The target was a YdhG-like domain-containing protein: MEKEKGLETIDAYIAAFPANVQEKLEKLRAIIRQAEPDVKEKISYQMPTFTLYGKNLVHFAAFKKHIGFYPGASGIANFEEELSAFETSKGTVRFPLEEPIPLDLIGRIVRFRAEENRRKYG

The starting nanobody, numbered sequentially along its chain, was: QVQLQESGGGLVQAGGSLRLSCAASGYTFSIDQMGWYRQAPGKEREFVAAISSDGITNYADSVKGRFTISRDNAKNTVYLQMNSLKPEDTAVYYCAATTLEGGLKIYWGQGTQVTVSS

This is the structural model for those sequences.
Amino acid sequence: MEKEKGLETIDAYIAAFPANVQEKLEKLRAIIRQAEPDVKEKISYQMPTFTLYGKNLVHFAAFKKHIGFYPGASGIANFEEELSAFETSKGTVRFPLEEPIPLDLIGRIVRFRAEENRRKYG
Amino acid sequence: QVQLQESGGGLVQAGGSLRLSCAASGYTFSIDQMGWYRQAPGKEREFVAAISSDGITNYADSVKGRFTISRDNAKNTVYLQMNSLKPEDTAVYYCAATTLEGGLKIYWGQGTQVTVSS
Repeated sequence: MEKEKGLETIDAYIAAFPANVQEKLEKLRAIIRQAEPDVKEKISYQMPTFTLYGKNLVHFAAFKKHIGFYPGASGIANFEEELSAFETSKGTVRFPLEEPIPLDLIGRIVRFRAEENRRKYG
Repeated sequence: QVQLQESGGGLVQAGGSLRLSCAASGYTFSIDQMGWYRQAPGKEREFVAAISSDGITNYADSVKGRFTISRDNAKNTVYLQMNSLKPEDTAVYYCAATTLEGGLKIYWGQGTQVTVSS
């Protein structure tokens, strides 16, 4: 049970951005839910968060010029070649707002992470 | 890791203003968001305001229009300007830093007391 009070939903988070950013965030949200329909949405420390079996799965956040996607270290490492066109770090990748969001790739990363959670916690 | 040092709390009359500061040190290049939370006695810690590394701000409805968060990236410092203070704003205010590299983590300051008298 979350004990902090603040932004309560991803809807509220997305509403704070310009319309073009909202559209991209909603597409990202939709592909995450499509890839794993059993995810639960929440806000953790004011960041959009998706969980599966009560454990963190992926996060995202919007910045002025990019969207940060956070599938964790395994999600980055196992898709390194396909993510080579994007700026990455250990558990993060940045998707420029000027370019299309790679929804099919994101969906595959989410499915991979969902299988990891299923094995560990399911 | 990340250490946070708050300052600027105190006692102020209703209608007054305070400015909180929070300086981050240590492994600060990975901080994605800084912000402020508050906790009154007997209540849950609640979100107040946050600012991303590139300046996107976010406020709780209860403080919108009265509080302003800002950031000085060169100093790794976040500020909370609190205007038109009300007794309901009385709380311990905690600075927070959120990192996303390597998974979502939050770091907390020790807290600074803000007391608003009527």

All structures and outcomes here were computed, not measured by experiment.

Round 1 put methionine in place of Asp54 and proline in place of Glu101, and the binder's predicted engagement was badly impaired. In the parent (the best design so far), Asp54 of CDR2 lay against target Phe63 and Lys64 and hydrogen-bonded with the latter, while Glu101 of CDR3 touched target Ser89. The variant had no reliable pose, so lost hydrogen bonding and a constrained CDR3 were only possible explanations.

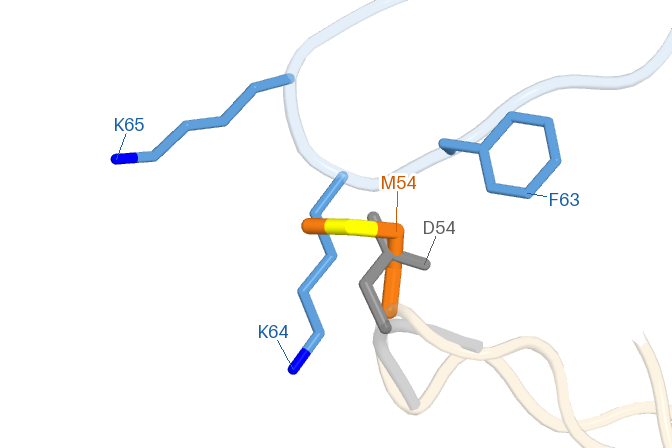
Methionine in place of Asp54, overlaid on the parent's pose near target Phe63 and Lys64, with the old side chain gray, the new one orange and target residues blue. Each close-up shows one of several predicted models, with close polar atoms joined by dashes; the description keeps to bonds found in a majority of the models.

In round 2, the variant with methionine in place of Ser53 and tryptophan in place of Asp54 was predicted to bind far less tightly than the parent. Ser53, also in CDR2, had only grazed target Phe63. The new pose was uncertain, but two bulky side chains may have crowded the loop where aspartate had bonded to the target backbone.

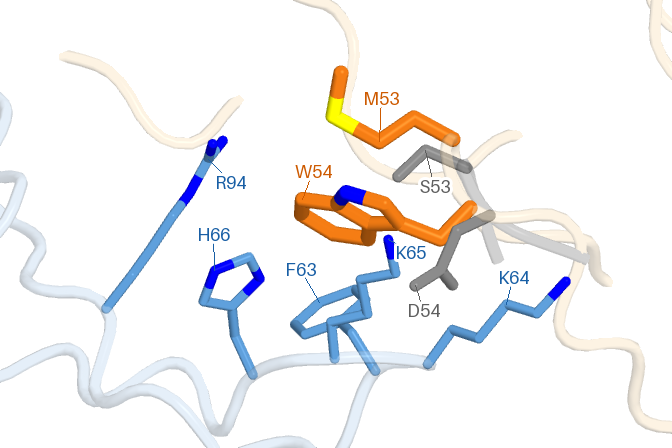
Methionine in place of Ser53 and tryptophan in place of Asp54, near target Phe63, Lys64 and Lys65.

Round 3 tried histidine in place of Leu100 and alanine in place of Gly102, both in CDR3, and ranked far below the parent for predicted binding. Leu100 had rested on target Met47 and Tyr70, whereas Gly102 had no consistent contact. A polar ring might have suited that greasy patch poorly, or the loop might have needed glycine's flexibility; no dependable pose emerged to settle it.

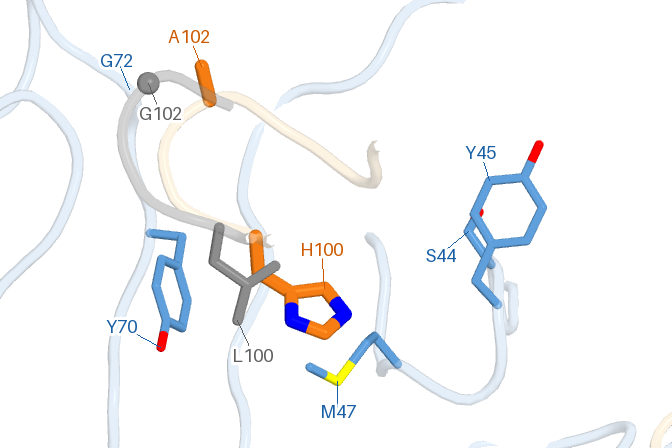
Histidine in place of Leu100 and alanine in place of Gly102, overlaid on the parent's pose near target Tyr45, Met47 and Tyr70.

With leucine in place of Ser52 and valine in place of Leu100 in round 4, modelled affinity stood below the parent's. Ser52 of CDR2 had sat against target Phe63, perhaps with little room to grow, and valine may have been too short to cover target Met47 and Tyr70. Neither new side chain could be placed with confidence.

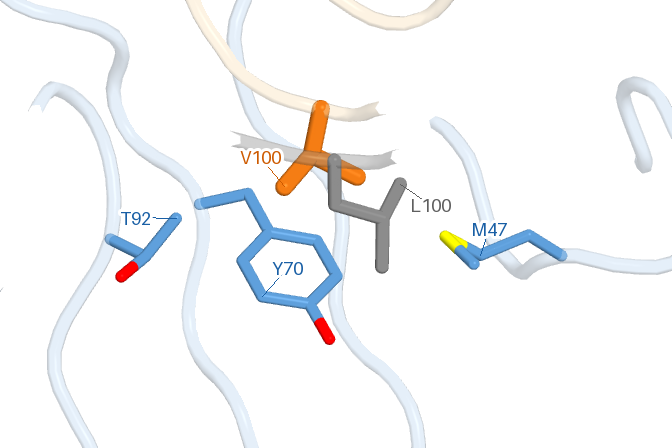
Valine in place of Leu100, near target Met47, Tyr70 and Thr92.

When the binder took on phenylalanine in place of Asn58 and leucine in place of Ile106 in round 5, its predicted engagement was greatly enhanced. Asn58 of CDR2 had scarcely reached target Leu7 and Gln46, but the new ring nestled against target Leu7, Tyr13, Ala16 and Phe17, plausibly burying a hydrophobic patch. In CDR3, Leu106 kept the contact with target Tyr45 and added Gln46.

The pose also shifted. Binder Gln33 moved its hydrogen bond from the backbone of target Tyr45 to that of Gln46, binder Phe47 reached target Leu7, and binder Arg45 and Glu46 let go of target Lys5. The gain belonged to the pair of mutations, and both were carried into the new parent.

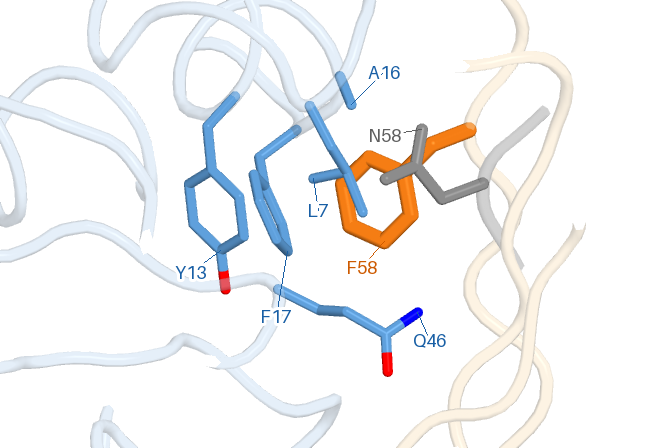
Phenylalanine in place of Asn58, near target Leu7, Tyr13, Ala16 and Phe17.

The round 6 variant, with leucine in place of Asp54 and proline in place of Thr98, was expected to bind much less tightly than this parent. Asp54 had retained its bonds to target Lys64, and Thr98 of CDR3 now hydrogen-bonded with target Gln46 and the Tyr45 backbone. Leucine has no polar side chain, and proline has neither a hydroxyl nor a backbone NH, so both anchors probably suffered, although the pose was unresolved.

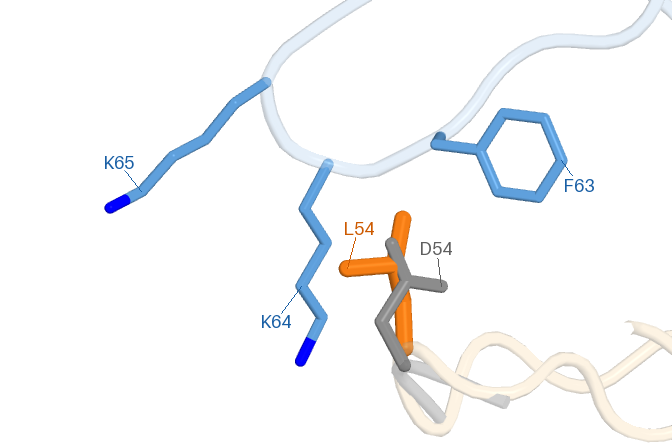
Leucine in place of Asp54, overlaid on the parent's pose near target Phe63, Lys64 and Lys65.

Round 7 combined asparagine in place of Phe58 with leucine in place of Lys105, and against the parent it ranked far lower for computed binding. Lys105 of CDR3 had merely brushed target Tyr45. Removing the ring from the patch around target Tyr13 and Phe17 seemed the likelier cause, though there was no trustworthy pose to check.

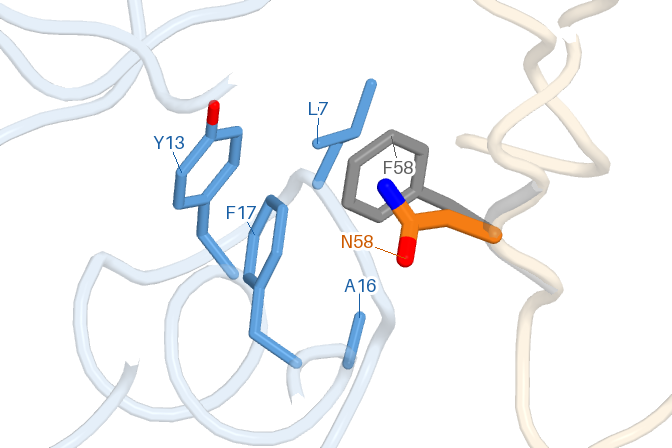
Asparagine in place of Phe58, overlaid on the parent's pose near target Leu7, Tyr13, Ala16 and Phe17.

After round 8 put leucine in place of Phe58 and arginine in place of Ala96, predicted affinity stood far below the parent's. Leucine kept the hydrophobic character but lacked the broad aromatic face. Arginine brought bulk and charge to the base of CDR3, where alanine had hardly touched target Gln46. With the pose uncertain, either could have been responsible.

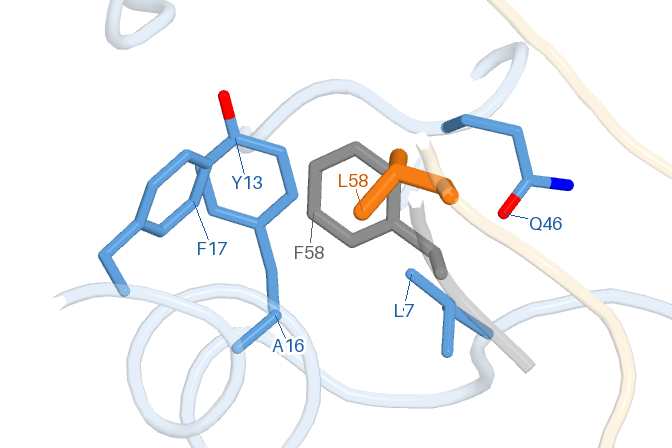
Leucine in place of Phe58, near target Leu7, Tyr13, Phe17 and Gln46.

Round 9 gave the binder glycine in place of Ile56 and threonine in place of Glu101, and its modelled engagement was severely impaired. Ile56 of CDR2 had bridged target Phe17, Phe63 and Lys64, while Glu101 by then only skimmed target Ser89. The variant found no convincing pose, but glycine would have left no side chain to fill the space between those aromatic rings.

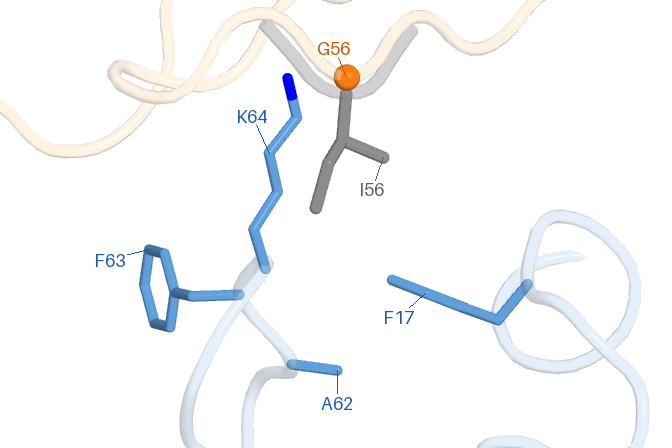
Glycine in place of Ile56, overlaid on the parent's pose near target Phe17, Phe63 and Lys64.

In round 10, the variant with leucine in place of Lys105 and proline in place of Leu106 was predicted to bind far more weakly than the parent. Leu106 had leaned on target Tyr45 and Gln46. Proline may have removed that contact and distorted the end of CDR3, though the complex could not be modelled reliably.

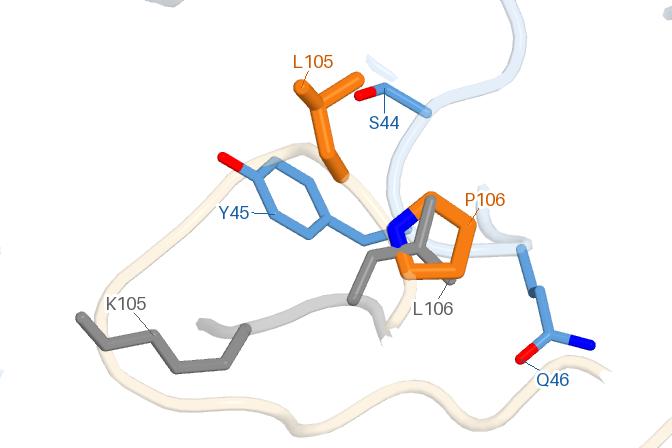
Leucine in place of Lys105 and proline in place of Leu106, overlaid on the parent's pose near target Ser44, Tyr45 and Gln46.

Compared with the parent, round 11's proline in place of Asp54 and asparagine in place of Tyr59 ranked lower for predicted binding. Pro54 made no lasting contact, giving up the hold on target Phe63 and Lys64, while position 59 in CDR2 only grazed target Gly6 before and after. Binder Ile56 also lost target Lys64, and binder Leu106 lost target Gln46. The contacts pointed mainly to the missing aspartate.

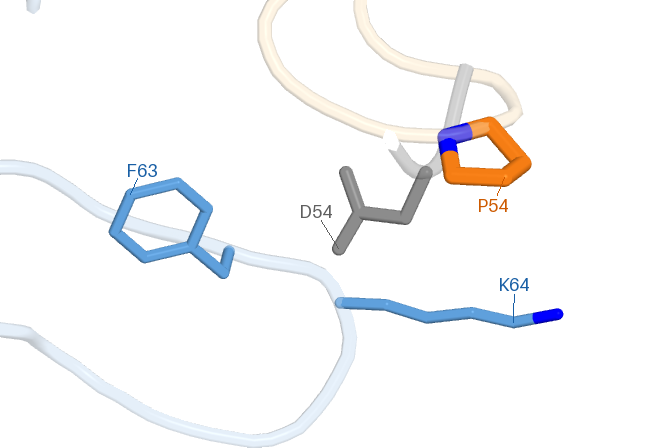
Proline in place of Asp54, near target Phe63 and Lys64.

With leucine in place of both Gln33 and Thr98 in round 12, computed affinity fell far below the parent's. Gln33 of CDR1 and Thr98 had hydrogen-bonded to the target's Tyr45–Gln46 segment. In a shifted pose, Leu33 scarcely reached that segment, and Leu98 lay against target Tyr45 and Met47 without hydrogen bonds. Binder Phe47 gained target Gln46, but binder Phe58, Leu104 and Leu106 each lost some contact. Nonpolar bulk apparently could not stand in for partners to the target's polar backbone.

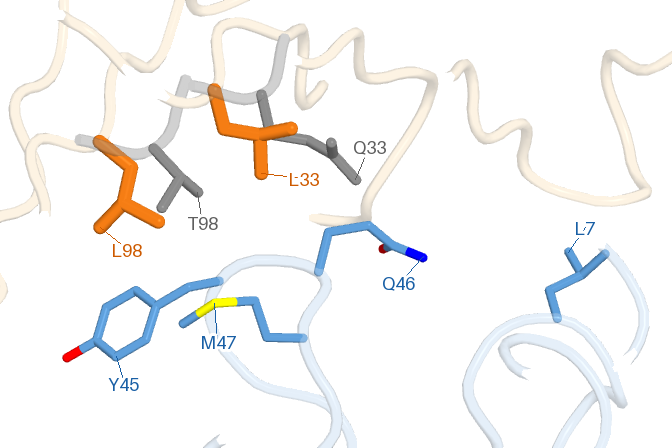
Leucine in place of both Gln33 and Thr98, near target Tyr45, Gln46 and Met47.

Round 13 gave the binder tyrosine in place of Ile56 and isoleucine in place of Leu104, and its predicted engagement was enhanced. Tyr56 kept the contacts with target Phe17, Phe63 and Lys64 and extended to Pro18. In CDR3, Ile104 met target Tyr45, Met47, His59 and Tyr70, just as leucine had. Aromatic rings often stack well on proline, which made tyrosine a plausible source of the gain, though it was not tested alone. Both mutations were carried forward.

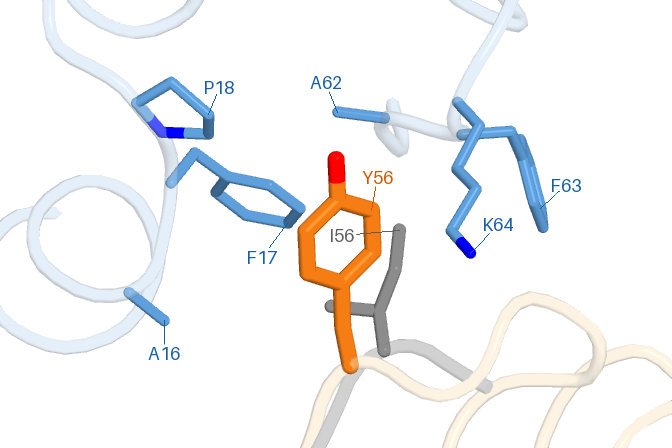
Tyrosine in place of Ile56, near target Phe17, Pro18, Phe63 and Lys64.

The round 14 variant, with proline in place of Leu100 and valine in place of Ile104, was modelled as binding far less tightly than the new parent. Leu100 had covered target Met47, Phe63 and Tyr70, whereas proline only brushed target Thr92. Val104 held on to target Tyr45 and His59 but lost Met47 and Tyr70, so both mutations appeared to uncover the same patch. Binder Gln33 also lost its hydrogen bond, and a new one from binder Asp32 to target Tyr70 evidently did not compensate.

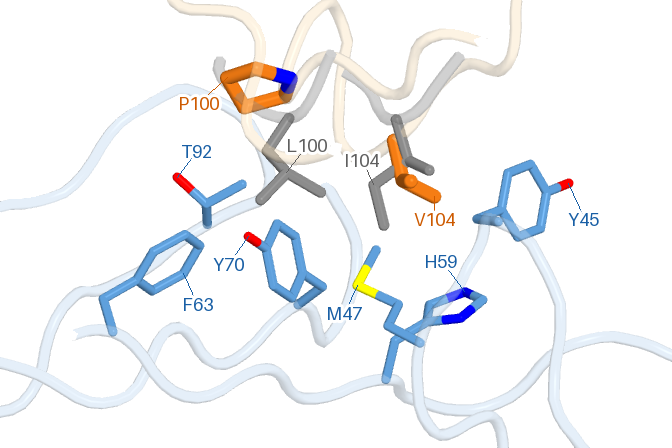
Proline in place of Leu100 and valine in place of Ile104, near target Tyr45, Met47, His59 and Tyr70.

Round 15 tried glutamine in place of Phe58 and aspartate in place of Lys105, and ranked below the parent for predicted binding. Gln58 hydrogen-bonded to the backbone of target Ala12 and Tyr13 and still touched Tyr13 and Ala16, but no longer Leu7 or Phe17. Position 105 stayed peripheral. In the binder's framework, Phe47 left target Gly6 and Leu7 and joined binder Tyr37 in new contact with target Glu8. The added polar bonds seemed a poor trade for the ring's hydrophobic coverage.

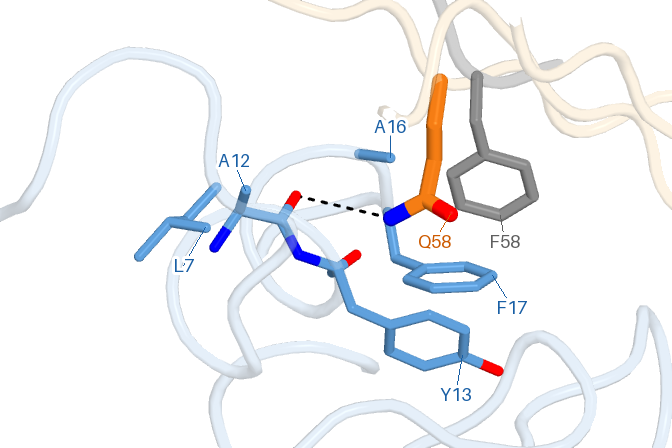
Glutamine in place of Phe58, near target Leu7, Ala12, Tyr13, Ala16 and Phe17.

After round 16 put isoleucine in place of Tyr56 and asparagine in place of Phe58, expected affinity stood below the parent's. Both were the starting residues. Ile56 lost target Pro18, and Asn58 reached only target Ala16. The pose shifted, bringing binder Tyr37 and Phe47 onto target Glu8 and breaking binder Gln33's bond to target Gln46. This was consistent with the CDR2 aromatics helping to seat the whole binder.

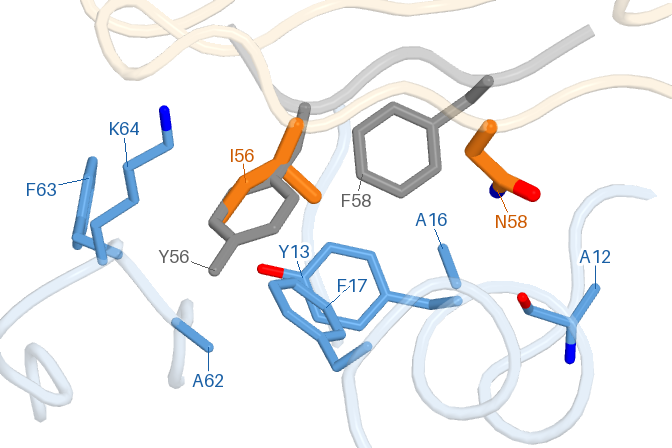
Isoleucine in place of Tyr56 and asparagine in place of Phe58, near target Tyr13, Ala16, Phe17 and Phe63.

The best design overall came from round 13, with Tyr56, Phe58, Ile104 and Leu106 as its changes. It ranked far above the start for predicted binding, and its interface was modelled with confidence.

Its sequence was: QVQLQESGGGLVQAGGSLRLSCAASGYTFSIDQMGWYRQAPGKEREFVAAISSDGYTFYADSVKGRFTISRDNAKNTVYLQMNSLKPEDTAVYYCAATTLEGGIKLYWGQGTQVTVSS

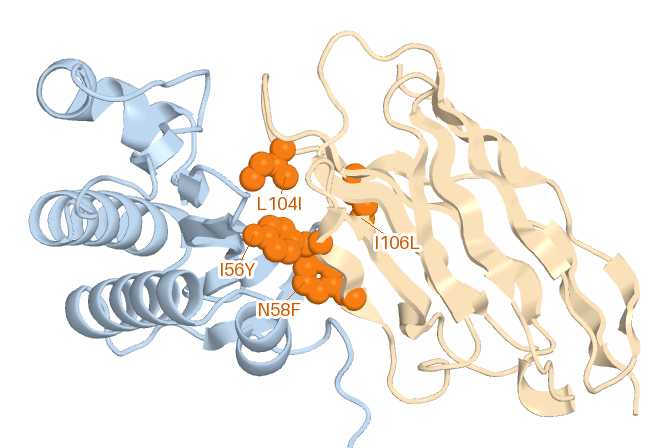
The final complex, with the target pale blue, the binder pale orange and the side chains that differ from the start as orange spheres.

Because the mutations came in pairs, the preferences at single positions remained inferences. In CDR2, the predictions favored aromatics: phenylalanine at 58 for target Leu7, Tyr13, Ala16 and Phe17, and tyrosine at 56 for target Phe17, Pro18, Phe63 and Lys64. In CDR3 they favored full-sized aliphatic side chains, with Leu100 and Ile104 over target Met47 and Tyr70, and Leu106 against target Tyr45. They also favored keeping polar partners for the target's backbone, namely binder Asp54 for Lys64, Gln33 for Gln46 and Thr98 for Tyr45.

The changes to avoid, on these predictions, were hydrophobic replacements for those polar anchors, smaller side chains at binder positions 56, 58, 100 and 104, polar ones at 58 and 100, and proline in the binding loops, which lost in every pairing tried.